Interviewer: A tryptophan stands on a helix near the front of this target, an ArsR family transcriptional regulator, with lysines close by. What are the two starting sequences?

Designer: The ArsR family is best known for DNA-binding repressors, many of which respond to metals. The target, possibly one domain of the full protein, is the first sequence here, and the nanobody that sets out to bind it is the second.

Target: MVNKQFWKDYSFIMRSKQRKTILLVMERPMTVTEIKNKTDLSLSDTSRVLRRFKIEGLAKCINPEDHLGRIYQLSERGEKIKEKLEKS

Starting nanobody: QVKLEESGGGLVQAGRSLRLSCAASEHFAGILLTGWFRQAPGKERESVAVIFGDAGDTSYADSVKGRFTISRDNAKKTLYLQMNSLKPEDTAVYYCAAATFRGDDDISWGQGTQVTVSS

Predicted starting complex, target first:
Amino acid sequence: MVNKQFWKDYSFIMRSKQRKTILLVMERPMTVTEIKNKTDLSLSDTSRVLRRFKIEGLAKCINPEDHLGRIYQLSERGEKIKEKLEKS
Amino acid sequence: QVKLEESGGGLVQAGRSLRLSCAASEHFAGILLTGWFRQAPGKERESVAVIFGDAGDTSYADSVKGRFTISRDNAKKTLYLQMNSLKPEDTAVYYCAAATFRGDDDISWGQGTQVTVSS
């Protein structure tokens, strides 16, 4: 379903190659390092993008209290955008 | 900032057709999304049809699939919605919308055109 929120989320992703790259590799709950290693991005860039995904509601941090490695998972909204990009 | 102006709305009998037009102030190249929303009295604005980017793949609300067709003429800077087999439930204000690459967060909206379908 392509509602107003979907338009905002799609546009947010499509305006950045880094956001597209990171979104497309997030296939399951993954640590920041696991995500970085599937891209050519730095750890700092990867972390910054994931924090923005969390703020925008496209991802969540599953273990906010764990200091050993943060794990991110796409929200339902994030999954909808990923699904759209994979079908294009 | 792209400006959008809808036309083609009106009063029509159920079963008949209407074609909506949306004139854009700028070329559609570089648009991420363009499409049509509608809002019936007392309801939230809902997506009707969308064209994605330059590739032009489309998506439709289930309630209009098979009856409505979205299309775009880039040379004329115009978006269309062909509405066939109209039903009273299609009665709404129809809005043209666009989102661009230029980084503004907001969806650009037209002023809307009223479509009223009588039984």

Interviewer: How should a reader follow the numbers and the comparisons?

Designer: Numbering simply runs along each chain as shown, not by an antibody scheme. The tryptophan is the target's Trp7. Every structure and every change in binding here is computed, not measured. Each trial is compared with the best design so far, the parent sequence, which is replaced only when a trial is predicted to do better.

Interviewer: The first trial is Gly35Phe/Thr100Gln, one substitution in the nanobody's CDR1 and one in CDR3. What happens?

Designer: A large predicted loss, so the parent sequence stays. Gly35 lies close to the target's Trp7 with little real contact, while Thr100 uses its backbone to hydrogen-bond the target's Arg15. With both substitutions, the model finds no placement it trusts. Phenylalanine's bulk beside Trp7 may be a problem, but the trial can't separate the two changes.

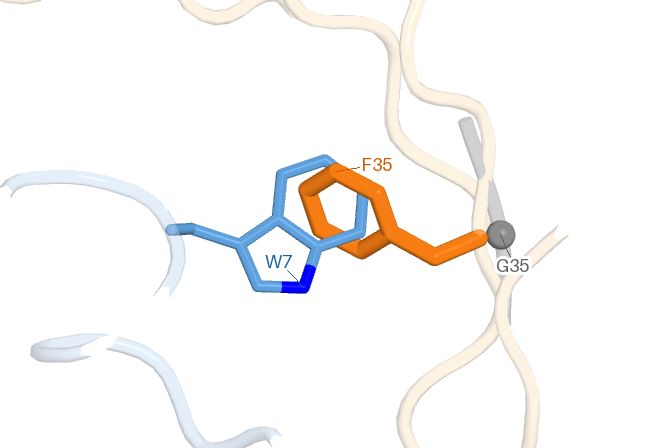
Gly35Phe, laid onto the earlier design's pose, with the old side chain gray, the new one orange and the target's Trp7 blue. These views use one predicted model apiece and draw its polar contacts as dashes; the text goes by what most predictions agree on, which may be fewer bonds.

Interviewer: Next comes Thr34Arg, a single substitution in CDR1. How does it fare?

Designer: The variant is far less likely to bind, by the model, and is not kept. Thr34 only grazes the target's Trp7 in the parent sequence. With arginine there, no reliable pose emerges. A likely reason is charge: the site already holds Lys4, Lys8, Arg15 and Lys84, so another positive group is poorly matched.

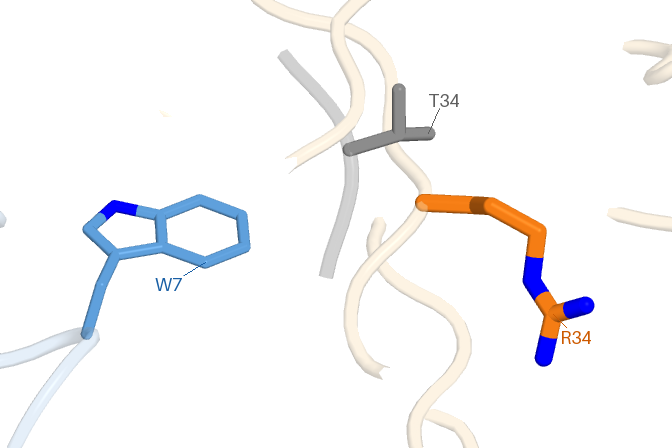
Thr34Arg in CDR1, near the target's Trp7.

Interviewer: Then Leu33Gly, also in CDR1. What does removing a whole side chain do?

Designer: Predicted binding is sharply reduced, and the parent sequence stands. Leu33 rests against the target's Trp7 and Tyr10. Glycine has no side chain to cover either ring, which probably explains why the model no longer commits to a position for the nanobody.

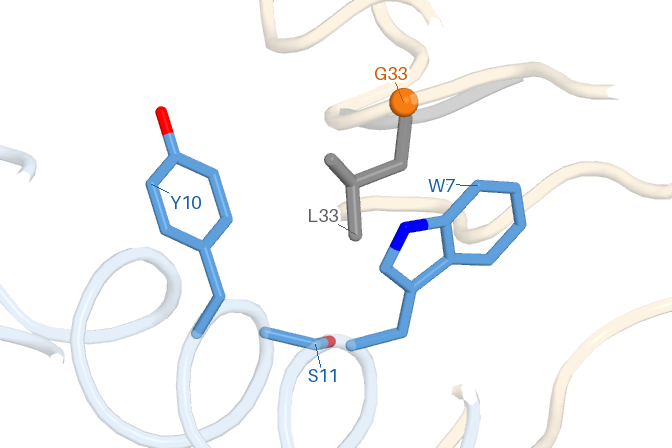
Leu33Gly in CDR1, with the target's Trp7, Tyr10 and Ser11.

Interviewer: One position earlier, the trial is Leu32Asn. Similar size, different polarity. And the outcome?

Designer: Predicted binding is weaker, though without the collapse of the pose seen with Leu33Gly. The substitution is dropped. Leu32 touches the target's Ser11 and Met14; asparagine leans on Tyr10 instead. Asp57 gains a hydrogen bond to the target's Ser88, but Thr100 loses its backbone bond to Arg15. A polar group is probably a poor replacement for a greasy one next to Met14.

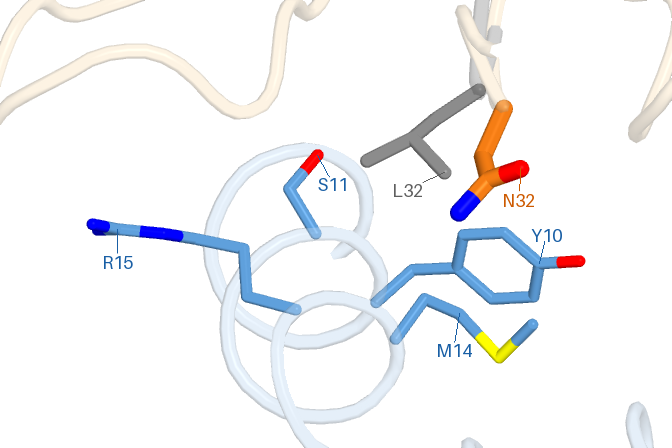
Leu32Asn in CDR1, with the target's Tyr10, Ser11, Met14 and Arg15.

Interviewer: Leu33Tyr/Asp57Glu pairs a larger aromatic in CDR1 with a longer acid in CDR2. What does the model say?

Designer: It predicts a severe loss, and the parent sequence is unchanged. Before the trial, Leu33 covers the target's Trp7 and Tyr10, and Asp57 forms a salt bridge with Lys84. Afterward there is no dependable pose, so neither contact can be read. Glutamate keeps the negative charge, so tyrosine's size may matter more, but the pair leaves that open.

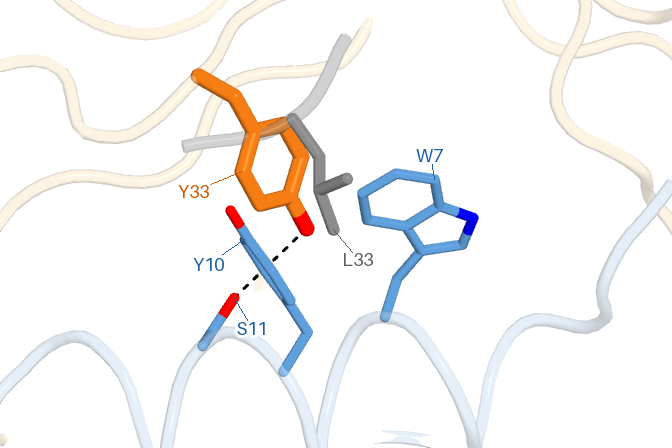
Leu33Tyr in CDR1, with the target's Trp7, Tyr10 and Ser11.

Interviewer: Leu33Val is a gentler test of the same CDR1 position. Does it hold?

Designer: Not fully: predicted binding is reduced, and the leucine stays. Valine still meets the target's Trp7 and Tyr10, but two neighbors let go, Ala99 from Trp7 and Trp109 from Lys4. Valine is one carbon smaller than leucine, so it may simply fill the space less well.

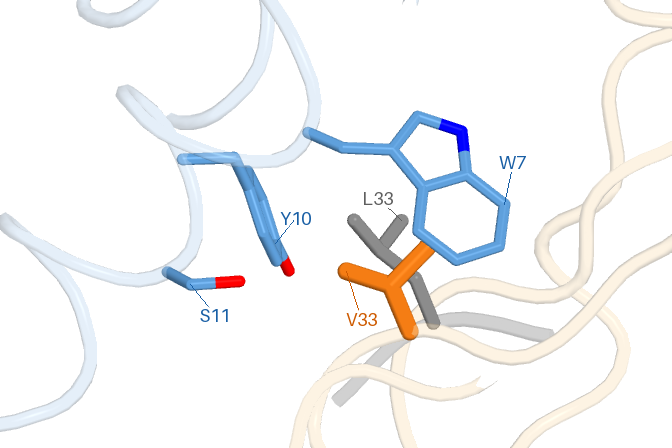
Leu33Val in CDR1, with the target's Trp7, Tyr10 and Ser11.

Interviewer: Now Leu33Phe/Thr100Ile, joining CDR1 and CDR3. What is the result?

Designer: This pair is predicted to diminish binding greatly, so it goes no further. Leu33 starts on the target's Trp7 and Tyr10, and Thr100 starts with its backbone bonded to Arg15. The model has no trustworthy arrangement for the double variant. Phenylalanine's extra bulk is a possible cause, though isoleucine at 100 could share the blame.

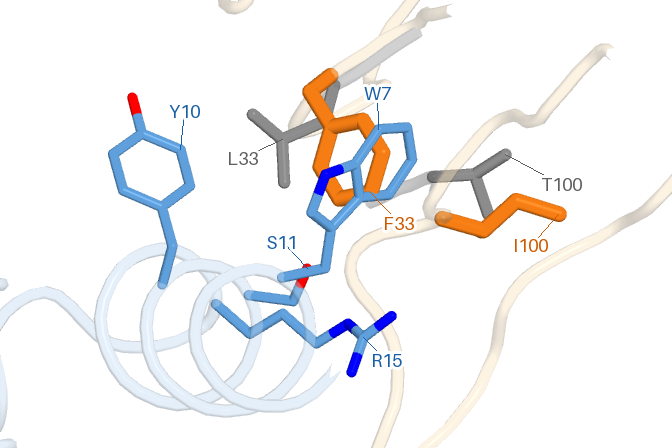
Leu33Phe/Thr100Ile, laid onto the earlier design's pose, with the target's Trp7, Tyr10, Ser11 and Arg15.

Interviewer: Ala97Lys/Ile107Val changes two CDR3 residues that both touch Trp7. What follows?

Designer: Another heavy predicted loss, and the parent sequence carries on. Ala97 sits against the target's Trp7, and Ile107 against both Lys4 and Trp7. With the pair in place, the predicted interface can't be relied on. Lysine brings a positive charge toward a site already rich in them, which is the likelier culprit, but the valine is not cleared.

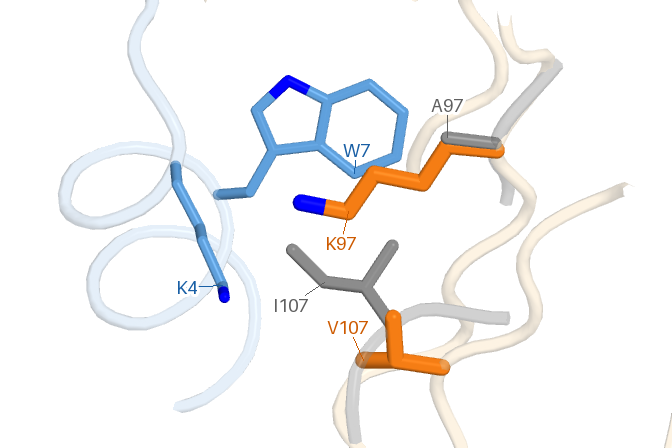
Ala97Lys/Ile107Val, laid onto the earlier design's pose, with the target's Lys4 and Trp7.

Interviewer: Gly35Ser/Asp57Ser puts a small polar residue at both positions. Where does that lead?

Designer: To much weaker predicted binding, so neither substitution is kept. Gly35 barely reaches the target's Trp7, whereas Asp57 holds Lys84 through a salt bridge. Serine has no charge to offer that lysine, a plausible reason for the missing confident pose. The serine at 35 may contribute too.

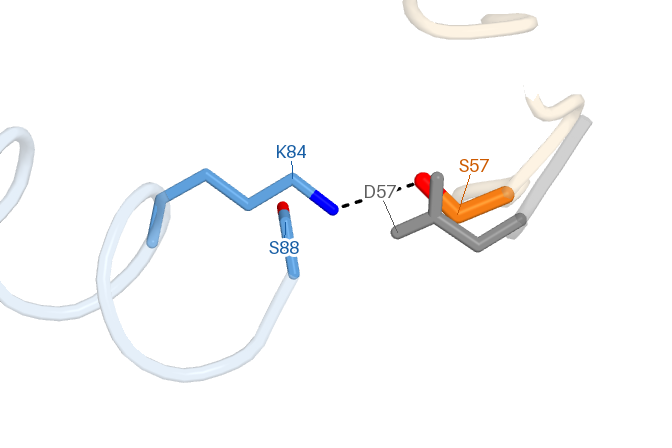
Asp57Ser in CDR2, with the target's Lys84 and Ser88.

Interviewer: Leu32Ile/Phe101Tyr reshapes one greasy residue in CDR1 and adds a hydroxyl in CDR3. How does the pair compare?

Designer: Predicted binding is improved, and the pair becomes the new parent sequence. Leu32 touches the target's Ser11 and Met14; Ile32 reaches those plus Tyr10 and Arg15. Phe101 hardly meets Met14 and Arg15, while Tyr101 rests on Met14. More greasy contact is a reasonable explanation, but the trial can't say which substitution earns the gain.

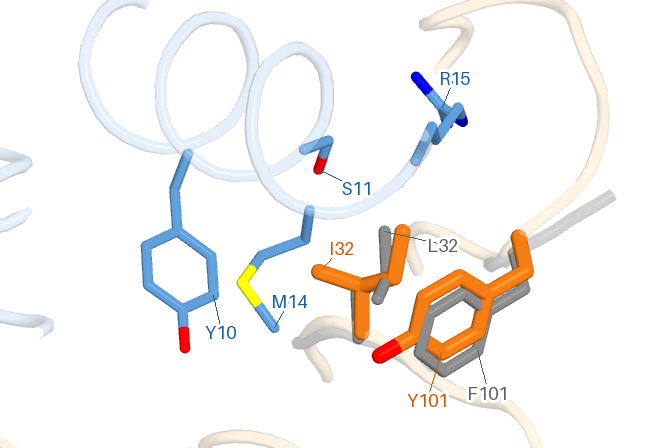
Leu32Ile/Phe101Tyr, with the target's Tyr10, Ser11, Met14 and Arg15.

Interviewer: On that new parent sequence, Phe52Trp enlarges an aromatic residue in CDR2. What is predicted?

Designer: A large loss; Phe52 stays. The tryptophan still meets the same four target residues, Val2, Phe6, Tyr10 and Lys84. Around it, Phe37 newly touches Asn3 and Tyr101 touches Arg15. Ser47 trades its hydrogen bond to Val2's backbone for simple packing on Val2, Val50 leaves Val2, and Asp57 loses its salt bridge with Lys84. The wider ring system may crowd those neighbors.

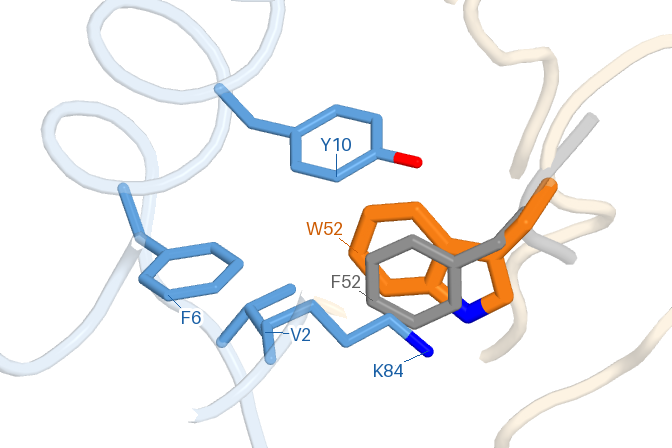
Phe52Trp in CDR2, with the target's Val2, Phe6, Tyr10 and Lys84.

Interviewer: Thr34Arg returns, this time beside Ile32 and Tyr101. Does the new background change the picture?

Designer: No, the variant is again far less likely to bind, by the model, and the parent sequence remains. Thr34 still only brushes the target's Trp7, and arginine again leaves the pose unresolved. The same inference fits: one more positive charge suits a lysine-rich site badly.

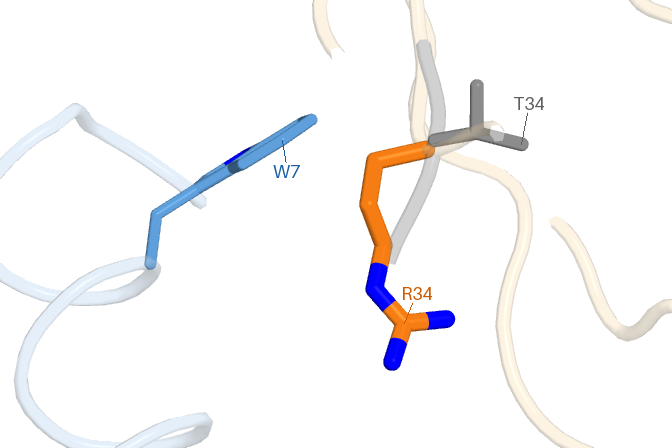
Thr34Arg, laid onto the pose of the improved parent sequence, with the target's Trp7.

Interviewer: Ala99Ile grows a small CDR3 side chain. What comes of the added bulk?

Designer: A predicted gain, and Ile99 joins the parent sequence. Ala99 touches only the target's Trp7; Ile99 touches Trp7 and Ser11. Tyr101 gives up its packing on Met14, but its backbone, like that of Gly103, now hydrogen-bonds Arg15. Since this is a single substitution, the gain belongs to it, probably because the larger greasy side chain covers more of the target.

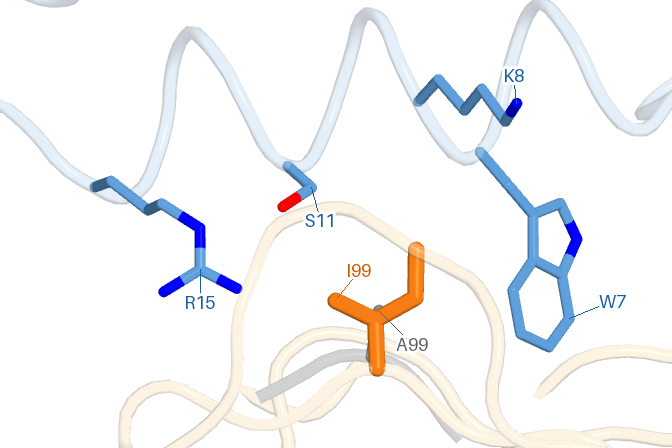
Ala99Ile in CDR3, with the target's Trp7, Lys8, Ser11 and Arg15.

Interviewer: Leu33Ile goes back to CDR1, keeping the size and moving the branch. What does the prediction show?

Designer: Binding is predicted to be stronger, so Ile33 is carried forward. Both leucine and isoleucine pack against the target's Trp7 and Tyr10, and the one new contact is a hydrogen bond from Asp54 to Tyr10. The contacts explain little of the gain. Isoleucine's shape may suit the spot better, but that is a guess.

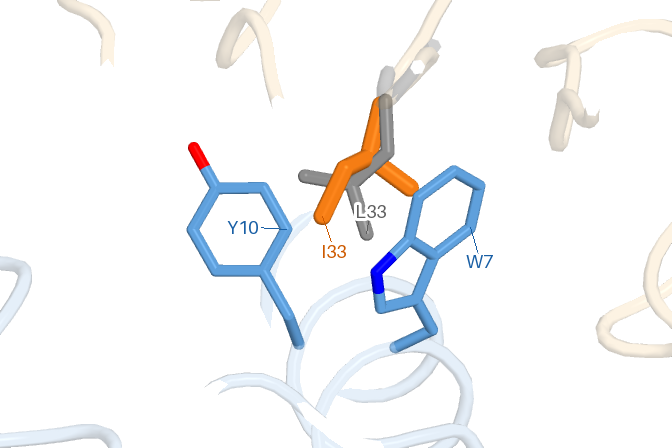
Leu33Ile in CDR1, with the target's Trp7 and Tyr10.

Interviewer: Phe52Leu swaps the CDR2 aromatic for a smaller greasy residue. Is that enough to keep the site?

Designer: Apparently not: predicted binding falls steeply, and phenylalanine stays. In the parent sequence, Phe52 lies against the target's Phe6, Tyr10 and Lys84. Leu52 has no lasting contact with the target, and the nanobody settles in a different pose. Losing the aromatic ring, and its size, is the likely reason.

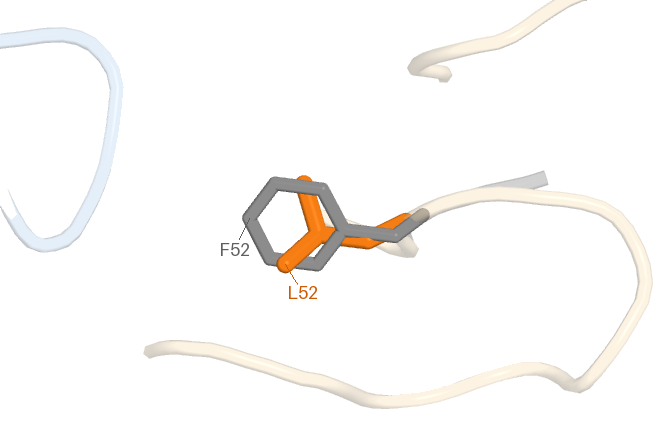
Phe52Leu, with the old nanobody laid onto the new pose and no target residue near enough to be drawn.

Interviewer: Ala29Ser adds a hydroxyl in CDR1. What does that bring?

Designer: Predicted binding is unchanged, and the parent sequence keeps its alanine. Neither side chain has a lasting contact with the target, so a small change in polarity there has little to act on.

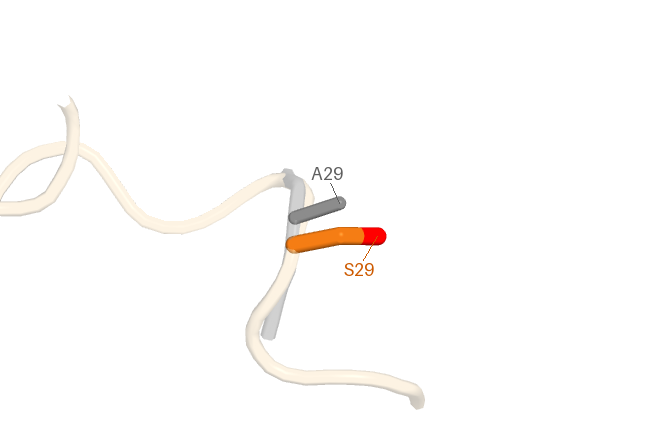
Ala29Ser in CDR1, with no target residue near enough to be drawn.

Interviewer: Asp106Glu lengthens an acid in CDR3 by one carbon. Any effect?

Designer: Practically none is predicted, and aspartate remains. Both acids form a salt bridge with the target's Lys8, so the preserved charge probably accounts for the even result. Asp54 loses its hydrogen bond to Tyr10, with no visible penalty.

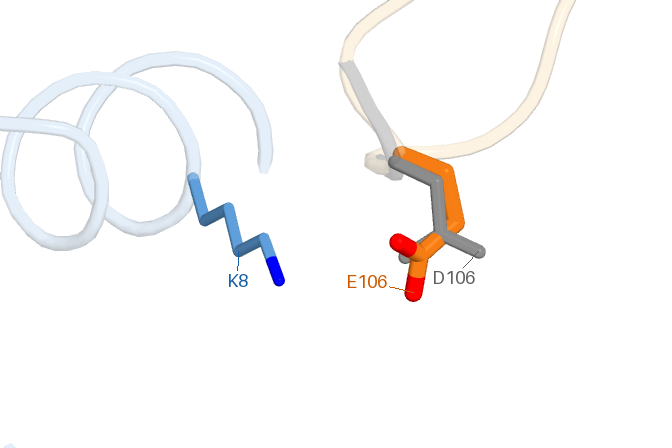
Asp106Glu in CDR3, with the target's Lys8.

Interviewer: Ile107Tyr puts a large aromatic with a hydroxyl where a greasy CDR3 residue sits. What is the verdict?

Designer: The model predicts much weaker binding, so Ile107 stays. On paper the tyrosine gains contacts: it keeps the target's Lys4 and Trp7, adds Lys8, and its side chain hydrogen-bonds Lys4's backbone. Yet the whole pose shifts, and Asp105 no longer packs on Ser11. Tyrosine is probably too big for this position, and the extra contacts don't make up for that.

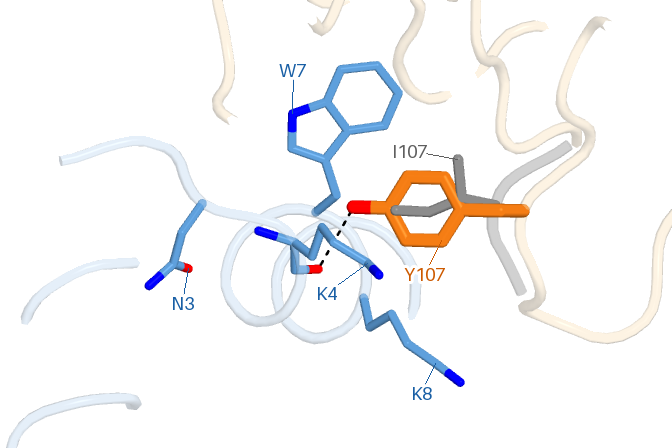
Ile107Tyr in CDR3, with the target's Asn3, Lys4, Trp7 and Lys8.

Interviewer: Last, Asp54Ala strips an acid from CDR2. What changes?

Designer: Predicted binding stays level, and the parent sequence is kept. Asp54 hydrogen-bonds the target's Tyr10 and touches Met14, whereas Ala54 scarcely reaches either. Asp105 picks up contact with Phe12. The hydrogen bond seems to carry little weight, which agrees with its harmless loss in the Asp106Glu trial.

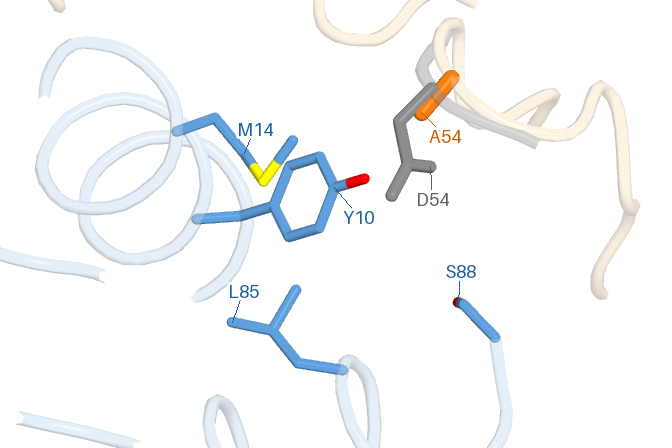
Asp54Ala in CDR2, with the target's Tyr10, Met14, Leu85 and Ser88.

Interviewer: Which sequence stands at the end?

Designer: The parent sequence from the Leu33Ile trial, which differs from the start by Leu32Ile/Leu33Ile/Ala99Ile/Phe101Tyr. Its predicted binding is far stronger than that of the starting nanobody, and the model is confident of the interface. Whether it binds in reality is unknown.

Final nanobody: QVKLEESGGGLVQAGRSLRLSCAASEHFAGIIITGWFRQAPGKERESVAVIFGDAGDTSYADSVKGRFTISRDNAKKTLYLQMNSLKPEDTAVYYCAAITYRGDDDISWGQGTQVTVSS

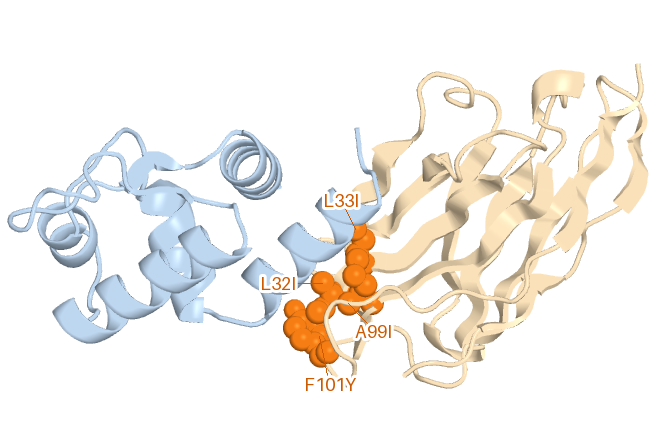
The whole final complex, with the target pale blue, the nanobody pale orange and the four changed side chains as orange spheres.

Interviewer: So what does this target want from a binder?

Designer: The predictions favor a greasy, closely fitted surface around the target's Trp7 and Tyr10, ringed by acids that answer its positive charges. At position 33, isoleucine does best, valine is weaker than leucine, and glycine fails. Tyrosine and phenylalanine fail there too, though only alongside other substitutions. Position 99 favors isoleucine over alanine. At 32, asparagine is disfavored, while isoleucine is favored together with Tyr101, their shares unknown.

Position 52 calls for phenylalanine itself, since both tryptophan and leucine lose heavily. Ile107 is best left alone: tyrosine fails by itself, and valine fails only beside Ala97Lys.

For charge, an acid at 106 suits the target's Lys8, and aspartate or glutamate serves equally. Asp57 pairs with Lys84 and seems worth keeping, but it is never tested alone. Asp105 also forms a salt bridge with Arg15 in the final design and is untested. Several CDR3 backbones, including that of Thr100, hydrogen-bond Arg15, so the loop's shape may matter there as much as its side chains.

What to avoid is clearest at 34, where arginine fails in two backgrounds. Added lysine at 97 and any larger residue at 35 look risky, though those trials are all paired. Positions 29 and 54 tolerate the substitutions tried, which leaves them free for other needs.